User: The target is a bacterial putative pterin-4-alpha-carbinolamine dehydratase.

Target sequence: MIKLSESEIKEKLNDIDGWEYHDNALHTTFEFNDFKDAFSVMTRIAFEAEAQQHHPDWSNVYNKLHISLSTHDAGGITENDFNLAKTIDTIIEGE

Starting minibinder: DSVINASDEEFAKVFMELVRQLTLADQAEFEKKSNEIAATADDEAEMMREGLRALVDIIRANR

Folding the sequences together gives this model.
Amino acid sequence: MIKLSESEIKEKLNDIDGWEYHDNALHTTFEFNDFKDAFSVMTRIAFEAEAQQHHPDWSNVYNKLHISLSTHDAGGITENDFNLAKTIDTIIEGE
Amino acid sequence: DSVINASDEEFAKVFMELVRQLTLADQAEFEKKSNEIAATADDEAEMMREGLRALVDIIRANR
Repeated sequence: MIKLSESEIKEKLNDIDGWEYHDNALHTTFEFNDFKDAFSVMTRIAFEAEAQQHHPDWSNVYNKLHISLSTHDAGGITENDFNLAKTIDTIIEGE
Repeated sequence: DSVINASDEEFAKVFMELVRQLTLADQAEFEKKSNEIAATADDEAEMMREGLRALVDIIRANR
């Protein structure tokens, strides 16, 4: 898996919405109307992460879901991180 | 079961680890169950507990 350069990361951030690059990872936080909505979205994300064989580092507090994406084996951010981020954006937009 | 009582801080991590143990057929079963839990749970803590319980039950049934 090939680690992306900082310039490649900045360019690819234009393809996804609401994500920031810092601390060698892609970050976003989603806020839902309630935990029920957060729970449904987490279930959908978990299934897609398993399908892509790429899993987020994430946390949830009530109606907020924080997601951090990176590729440990590459020591940074790869195309797999952006593919999962795009999938997550699609799931969120379908809410 | 100890995973059922995971704290809020640990819920997302435990949830993902359990989902990784499901087959594709098990995922379909859990998705149906999760919709039922979301529709009927009284509060966040119950929803988390019932979600983790359902995952454990499905994993155990398919061993």

Every structure and binding outcome here is computed, and none is measured.

Binder Val19 rests against target Ala46 and Phe47. Is binding lost with V19T?

Advisor: Yes, predicted binding declines, so the starting design remains the baseline. The variant has no reliable pose. Threonine matches valine in size, so its hydroxyl probably suits this nonpolar patch poorly.

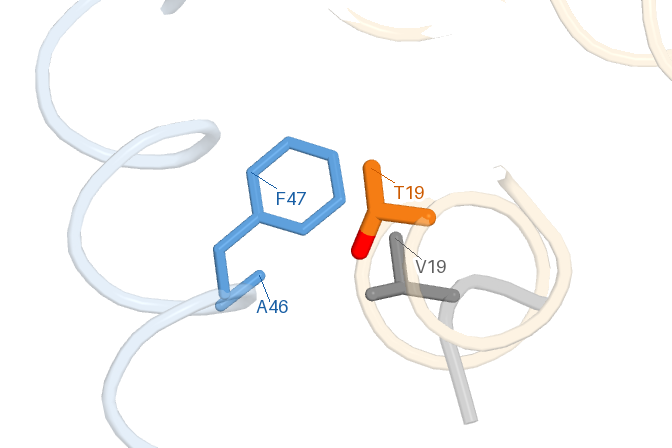
V19T beside target Ala46 and Phe47, with the old side chain gray, the new one orange and target residues blue. Throughout, dashed lines are the polar contacts of just the one model drawn; some don't hold up in repeat predictions, and the text doesn't count them.

User: Binder Ala38, in helix 2, touches target Lys36. Is A38L worth synthesizing for tighter binding?

Advisor: Yes, likely worth it: predicted binding is far better, and this becomes the baseline. Leu38 touches target Lys36 and Phe39 and makes a backbone hydrogen bond to Lys36. Covering that aromatic ring plausibly helps outweigh a hydrogen bond lost between binder Glu44 and target Tyr62.

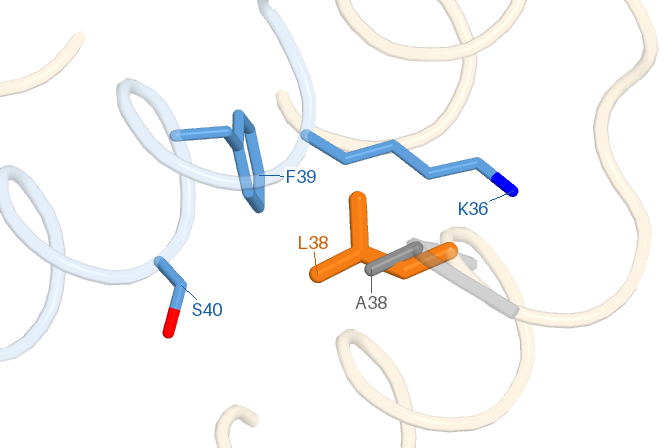
A38L with target Lys36, Phe39 and Ser40.

User: Binder Ala12 touches target Trp58 and Ser59, with a backbone hydrogen bond to Trp58. Binder Gln27 meets target Phe47, and binder Glu44 meets target Phe35 and Tyr62. Would A12W, Q27V and E44W together bind better or worse than the baseline?

Advisor: Far worse, in the prediction, with no dependable placement. Tryptophan at 12 may crowd the close approach to the target's strand, though any of the three could be responsible.

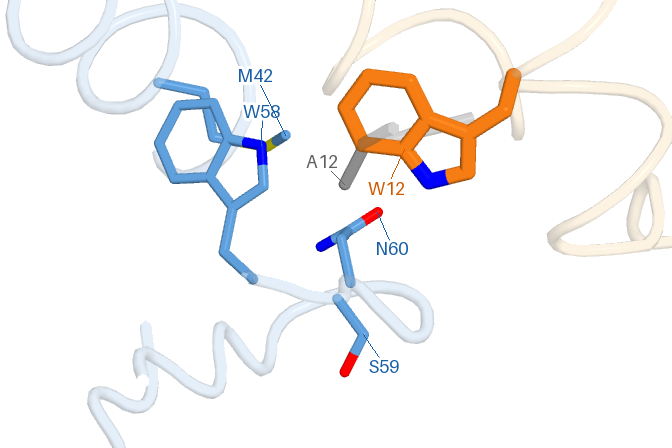
A12W laid onto the baseline pose, near target Trp58 and Ser59.

User: Binder Phe11 contacts target Phe35, Phe39 and Met42, while binder Phe30 contacts target Thr43 and Phe47. Would you expect F11W and F30W, plus E44R, to help engagement?

Advisor: No, they should hinder it severely. No convincing complex emerges. The larger rings may not fit, but their effect is inseparable from the charge reversal at 44.

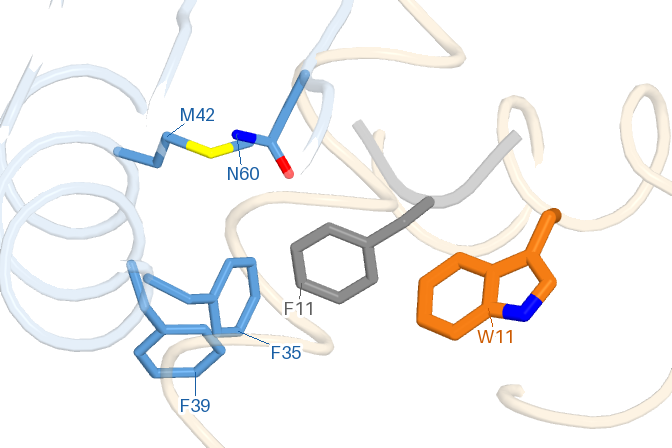
F11W laid onto the baseline pose, near target Phe35, Phe39 and Met42.

User: Binder Gly51 only grazes target Phe39. Is binding lost with G51S alongside F11A and V19F, at the two nonpolar contacts already described?

Advisor: Yes, predicted binding falls sharply, and the pose is uncertain. Removing a ring at 11 could leave a cavity while adding one at 19 causes crowding, but neither is isolated.

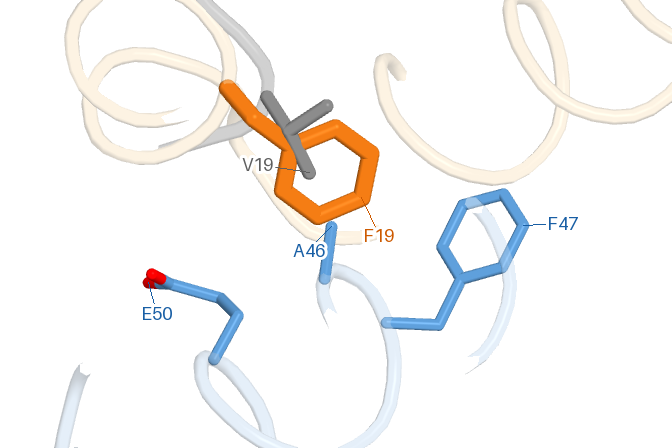
V19F with target Ala46, Phe47 and Glu50.

User: Is V19L alone, where valine meets target Ala46 and Phe47, worth synthesizing?

Advisor: No, it probably binds far worse, and its contacts cannot be assigned confidently. Taken with threonine's result, this suggests the site needs both valine's compact shape and its nonpolar surface.

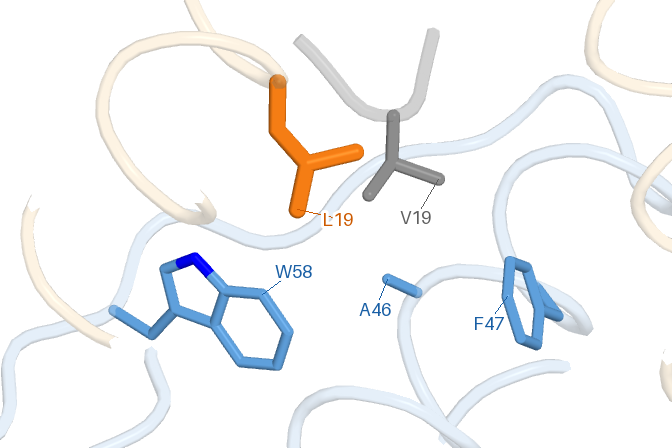
V19L with target Ala46, Phe47 and Trp58.

User: Binder Met48, in helix 3, lies against target Phe35. Would M48R bind better or worse than the baseline?

Advisor: Better, as modelled, and it becomes the baseline. Arg48 still touches target Phe35, so the contacts don't explain the gain. Arginine may cover the ring while leaving its charge in water.

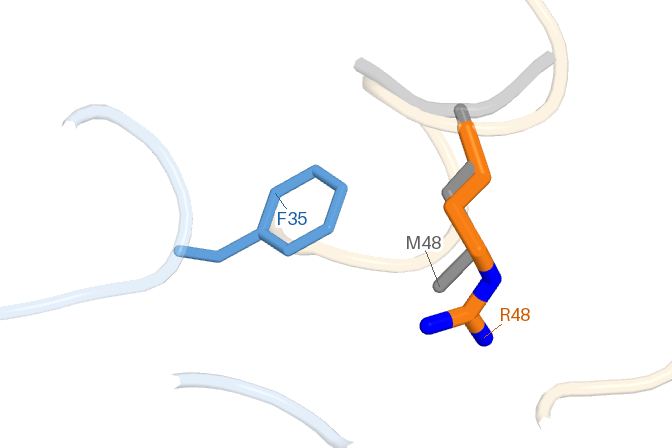
M48R with target Phe35.

User: In this baseline, binder Glu44 touches target Phe35 and Tyr62 and again hydrogen-bonds to Tyr62's backbone. Would you expect E44D to help?

Advisor: No, predicted engagement seems unaffected, so the baseline stands. The shorter Asp44 keeps only target Phe35, suggesting its link to Tyr62 is dispensable.

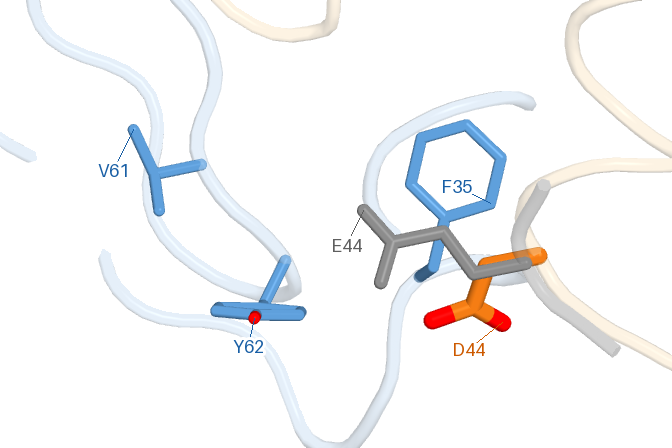
E44D with target Phe35, Val61 and Tyr62.

User: Binder Met16 sits among target Ala46, Ala49, His55, Pro56 and Trp58, and binder Arg20 meets target Glu50 and His55. Is binding lost with M16G, R20D and E44Y?

Advisor: Yes, computed binding drops steeply, leaving no trustworthy pose. Glycine could empty the pocket and loosen helix 1, and aspartate could repel target Glu50. Each mutation's share is unknown.

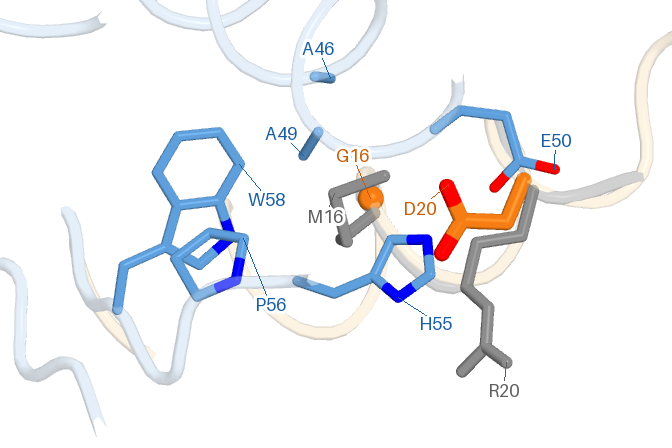
M16G and R20D laid onto the baseline pose, near target Glu50, His55 and Trp58.

User: Binder Asp8 just brushes target Asn60, and binder Met47 touches target Phe35 and Lys36. Is a design with D8Q, E44Q and M47I worth synthesizing?

Advisor: Yes, likely: it is predicted to bind better, and all three mutations enter the baseline. Gln8 touches target Val61 and hydrogen-bonds to Tyr62's backbone, while Gln44 gives up that bond but retains its packing. Ile47 adds target Phe39, which binder Phe30 loses, and binder Ala41 gains a backbone hydrogen bond to target Lys36. A closer fit here may explain the gain, which belongs to the set.

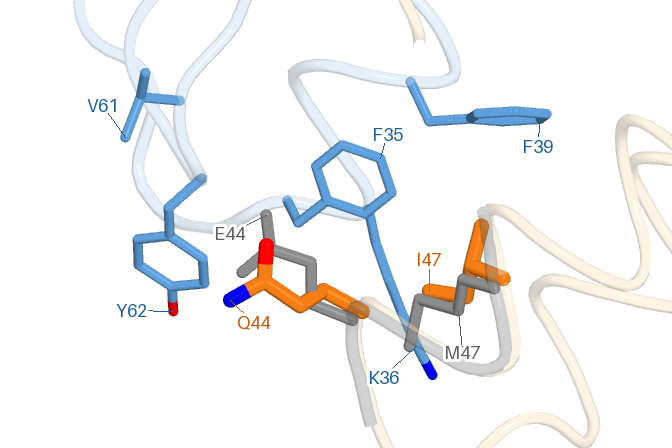
M47I and E44Q with target Phe35, Lys36, Phe39 and Tyr62.

User: Binder Phe15 contacts target Phe39, Met42, Thr43 and Ala46. Would F15Y, with M16R and I47L at the sites just discussed, bind better or worse?

Advisor: Far worse than the baseline, by prediction, with no credible docking. Burying a hydroxyl and a charge in largely nonpolar surroundings is a plausible cause, although I47L may contribute.

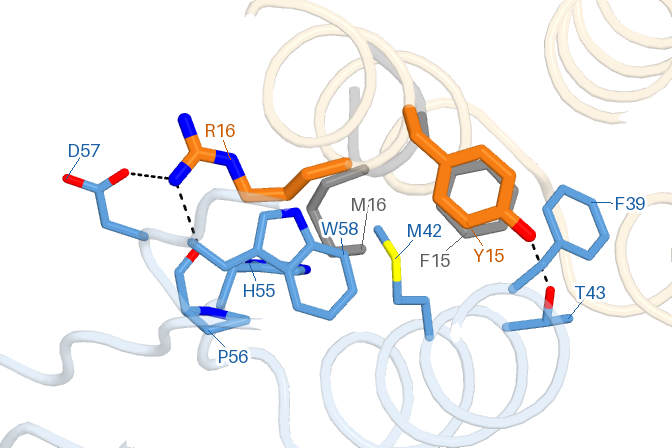
F15Y and M16R with target Phe39, Met42, His55 and Trp58.

User: Binder Glu31, in helix 2, touches target Phe47. Would you expect E31D to help?

Advisor: No, modelled engagement is about the same, so Glu31 stays. Asp31 keeps that contact and adds a salt bridge to target Arg44, perhaps too exposed to water to matter much.

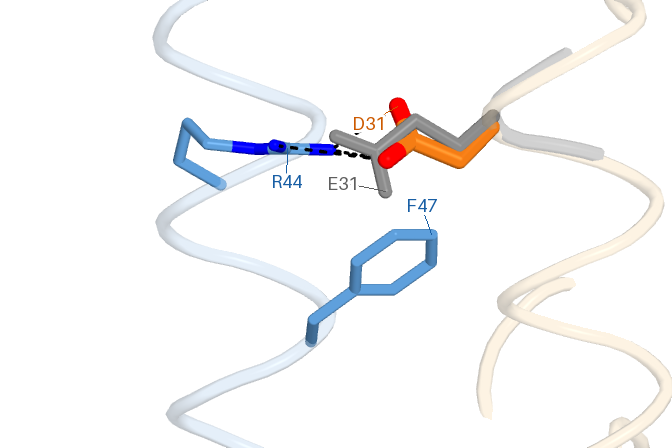
E31D with target Arg44 and Phe47.

User: Binder Arg20 now touches only target His55. Is binding lost with R20N combined with F15M and E31N?

Advisor: Yes, it is predicted to decline. Met15 keeps target Met42 and Thr43 but loses Phe39 and Ala46. Asn20 hydrogen-bonds to target His55, Asn31 keeps target Phe47, and binder Ser34 picks up target Phe39. The missing aromatic ring is a likely cost, though not separately tested.

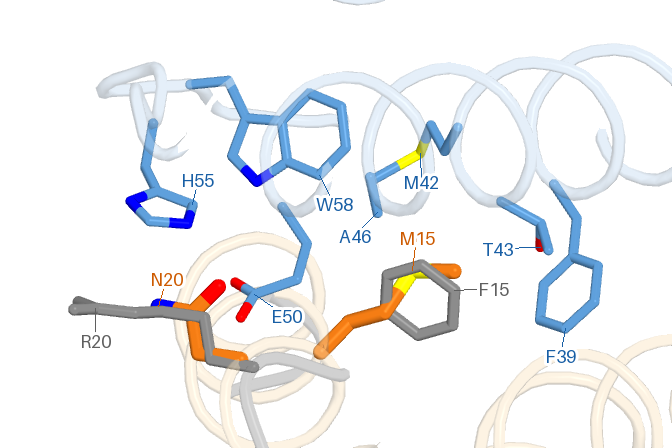
F15M and R20N with target Phe39, Met42, Thr43, Ala46 and His55.

User: Binder Ala41, in a loop, makes a backbone hydrogen bond to target Lys36. Is A41E worth synthesizing?

Advisor: No, it probably binds far worse, and the pose becomes unreliable despite the nearby lysine. Another negative charge beside binder Asp42 and Asp43 might disturb the loop.

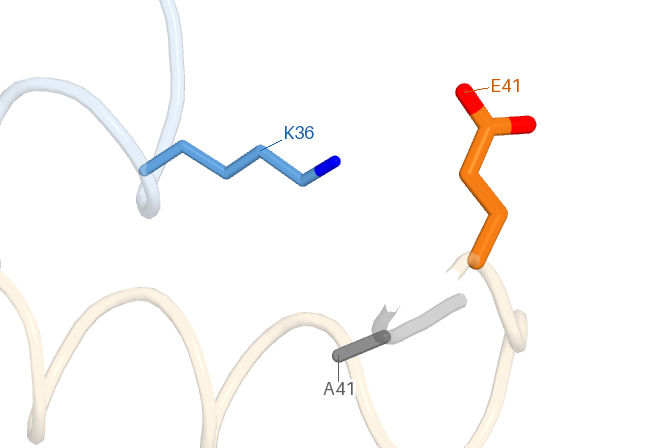
A41E laid onto the baseline pose, near target Lys36.

User: Binder Met16 still occupies the pocket around target Ala46 and Trp58. Would M16W bind better or worse?

Advisor: Far worse, as computed. Trp16 gains target Glu50 and a hydrogen bond to His55, but loses Pro56. Binder Phe15 also loses target Ala46, and binder Arg20 loses target His55, suggesting the bulky ring displaces its neighbours.

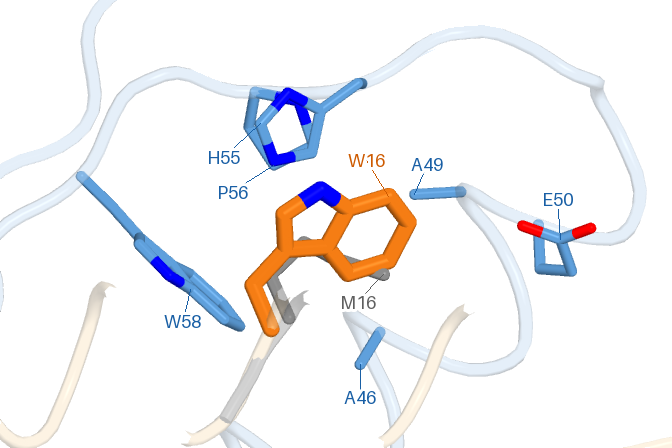
M16W with target Ala46, Glu50, His55, Pro56 and Trp58.

User: Would you expect A41Y, at the loop's backbone bond to target Lys36, to help?

Advisor: Yes, it should help, and it becomes the baseline. Tyr41 keeps the same bond and adds no contact, so the interface offers no clear explanation. An effect on loop shape is possible.

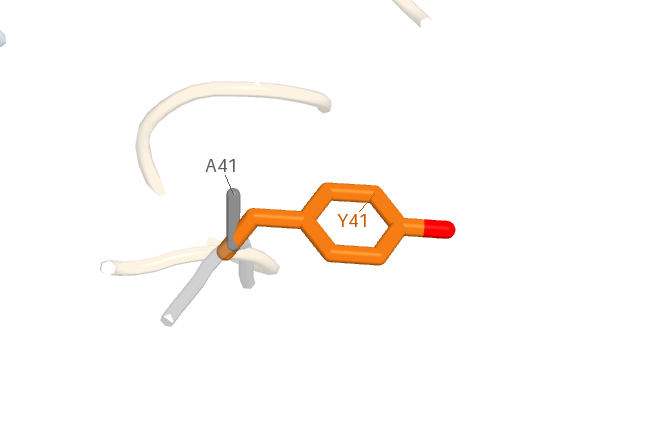
A41Y, with no target residue close enough to be drawn.

User: Which design ranks highest overall?

Advisor: The one carrying D8Q, A38L, A41Y, E44Q, M47I and M48R: DSVINASQEEFAKVFMELVRQLTLADQAEFEKKSNEILATYDDQAEIRREGLRALVDIIRANR

It is predicted to bind far better than the start, with a confidently modelled interface.

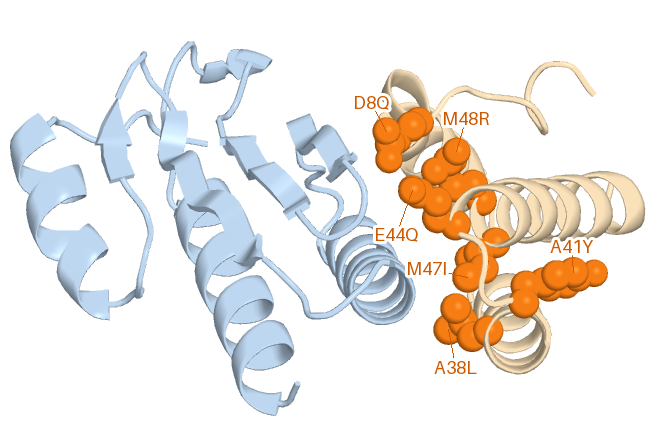
The final complex, with the target pale blue, the binder pale orange and side chains differing from the start as orange spheres.

User: What does this target want from a binder?

Advisor: The predictions favor a closely fitted nonpolar face on binder helix 1: phenylalanines at 11 and 15 over target Phe39 and Met42, small Ala12 against target Trp58, flexible Met16 in the adjoining pocket, and compact Val19 against target Ala46 and Phe47.

Around target Phe35, Lys36 and Phe39, they favor binder Leu38 most clearly, along with Arg48 and Tyr41 in the nearby loop. Binder Gln8, Gln44 and Ile47 are favored as a group.

They disfavor threonine or leucine at binder position 19, tryptophan at 16 and glutamate at 41. Combinations that enlarge, hollow out or add polarity to helix 1's nonpolar face also fare poorly, and an extra hydrogen bond or salt bridge does not guarantee better predicted binding.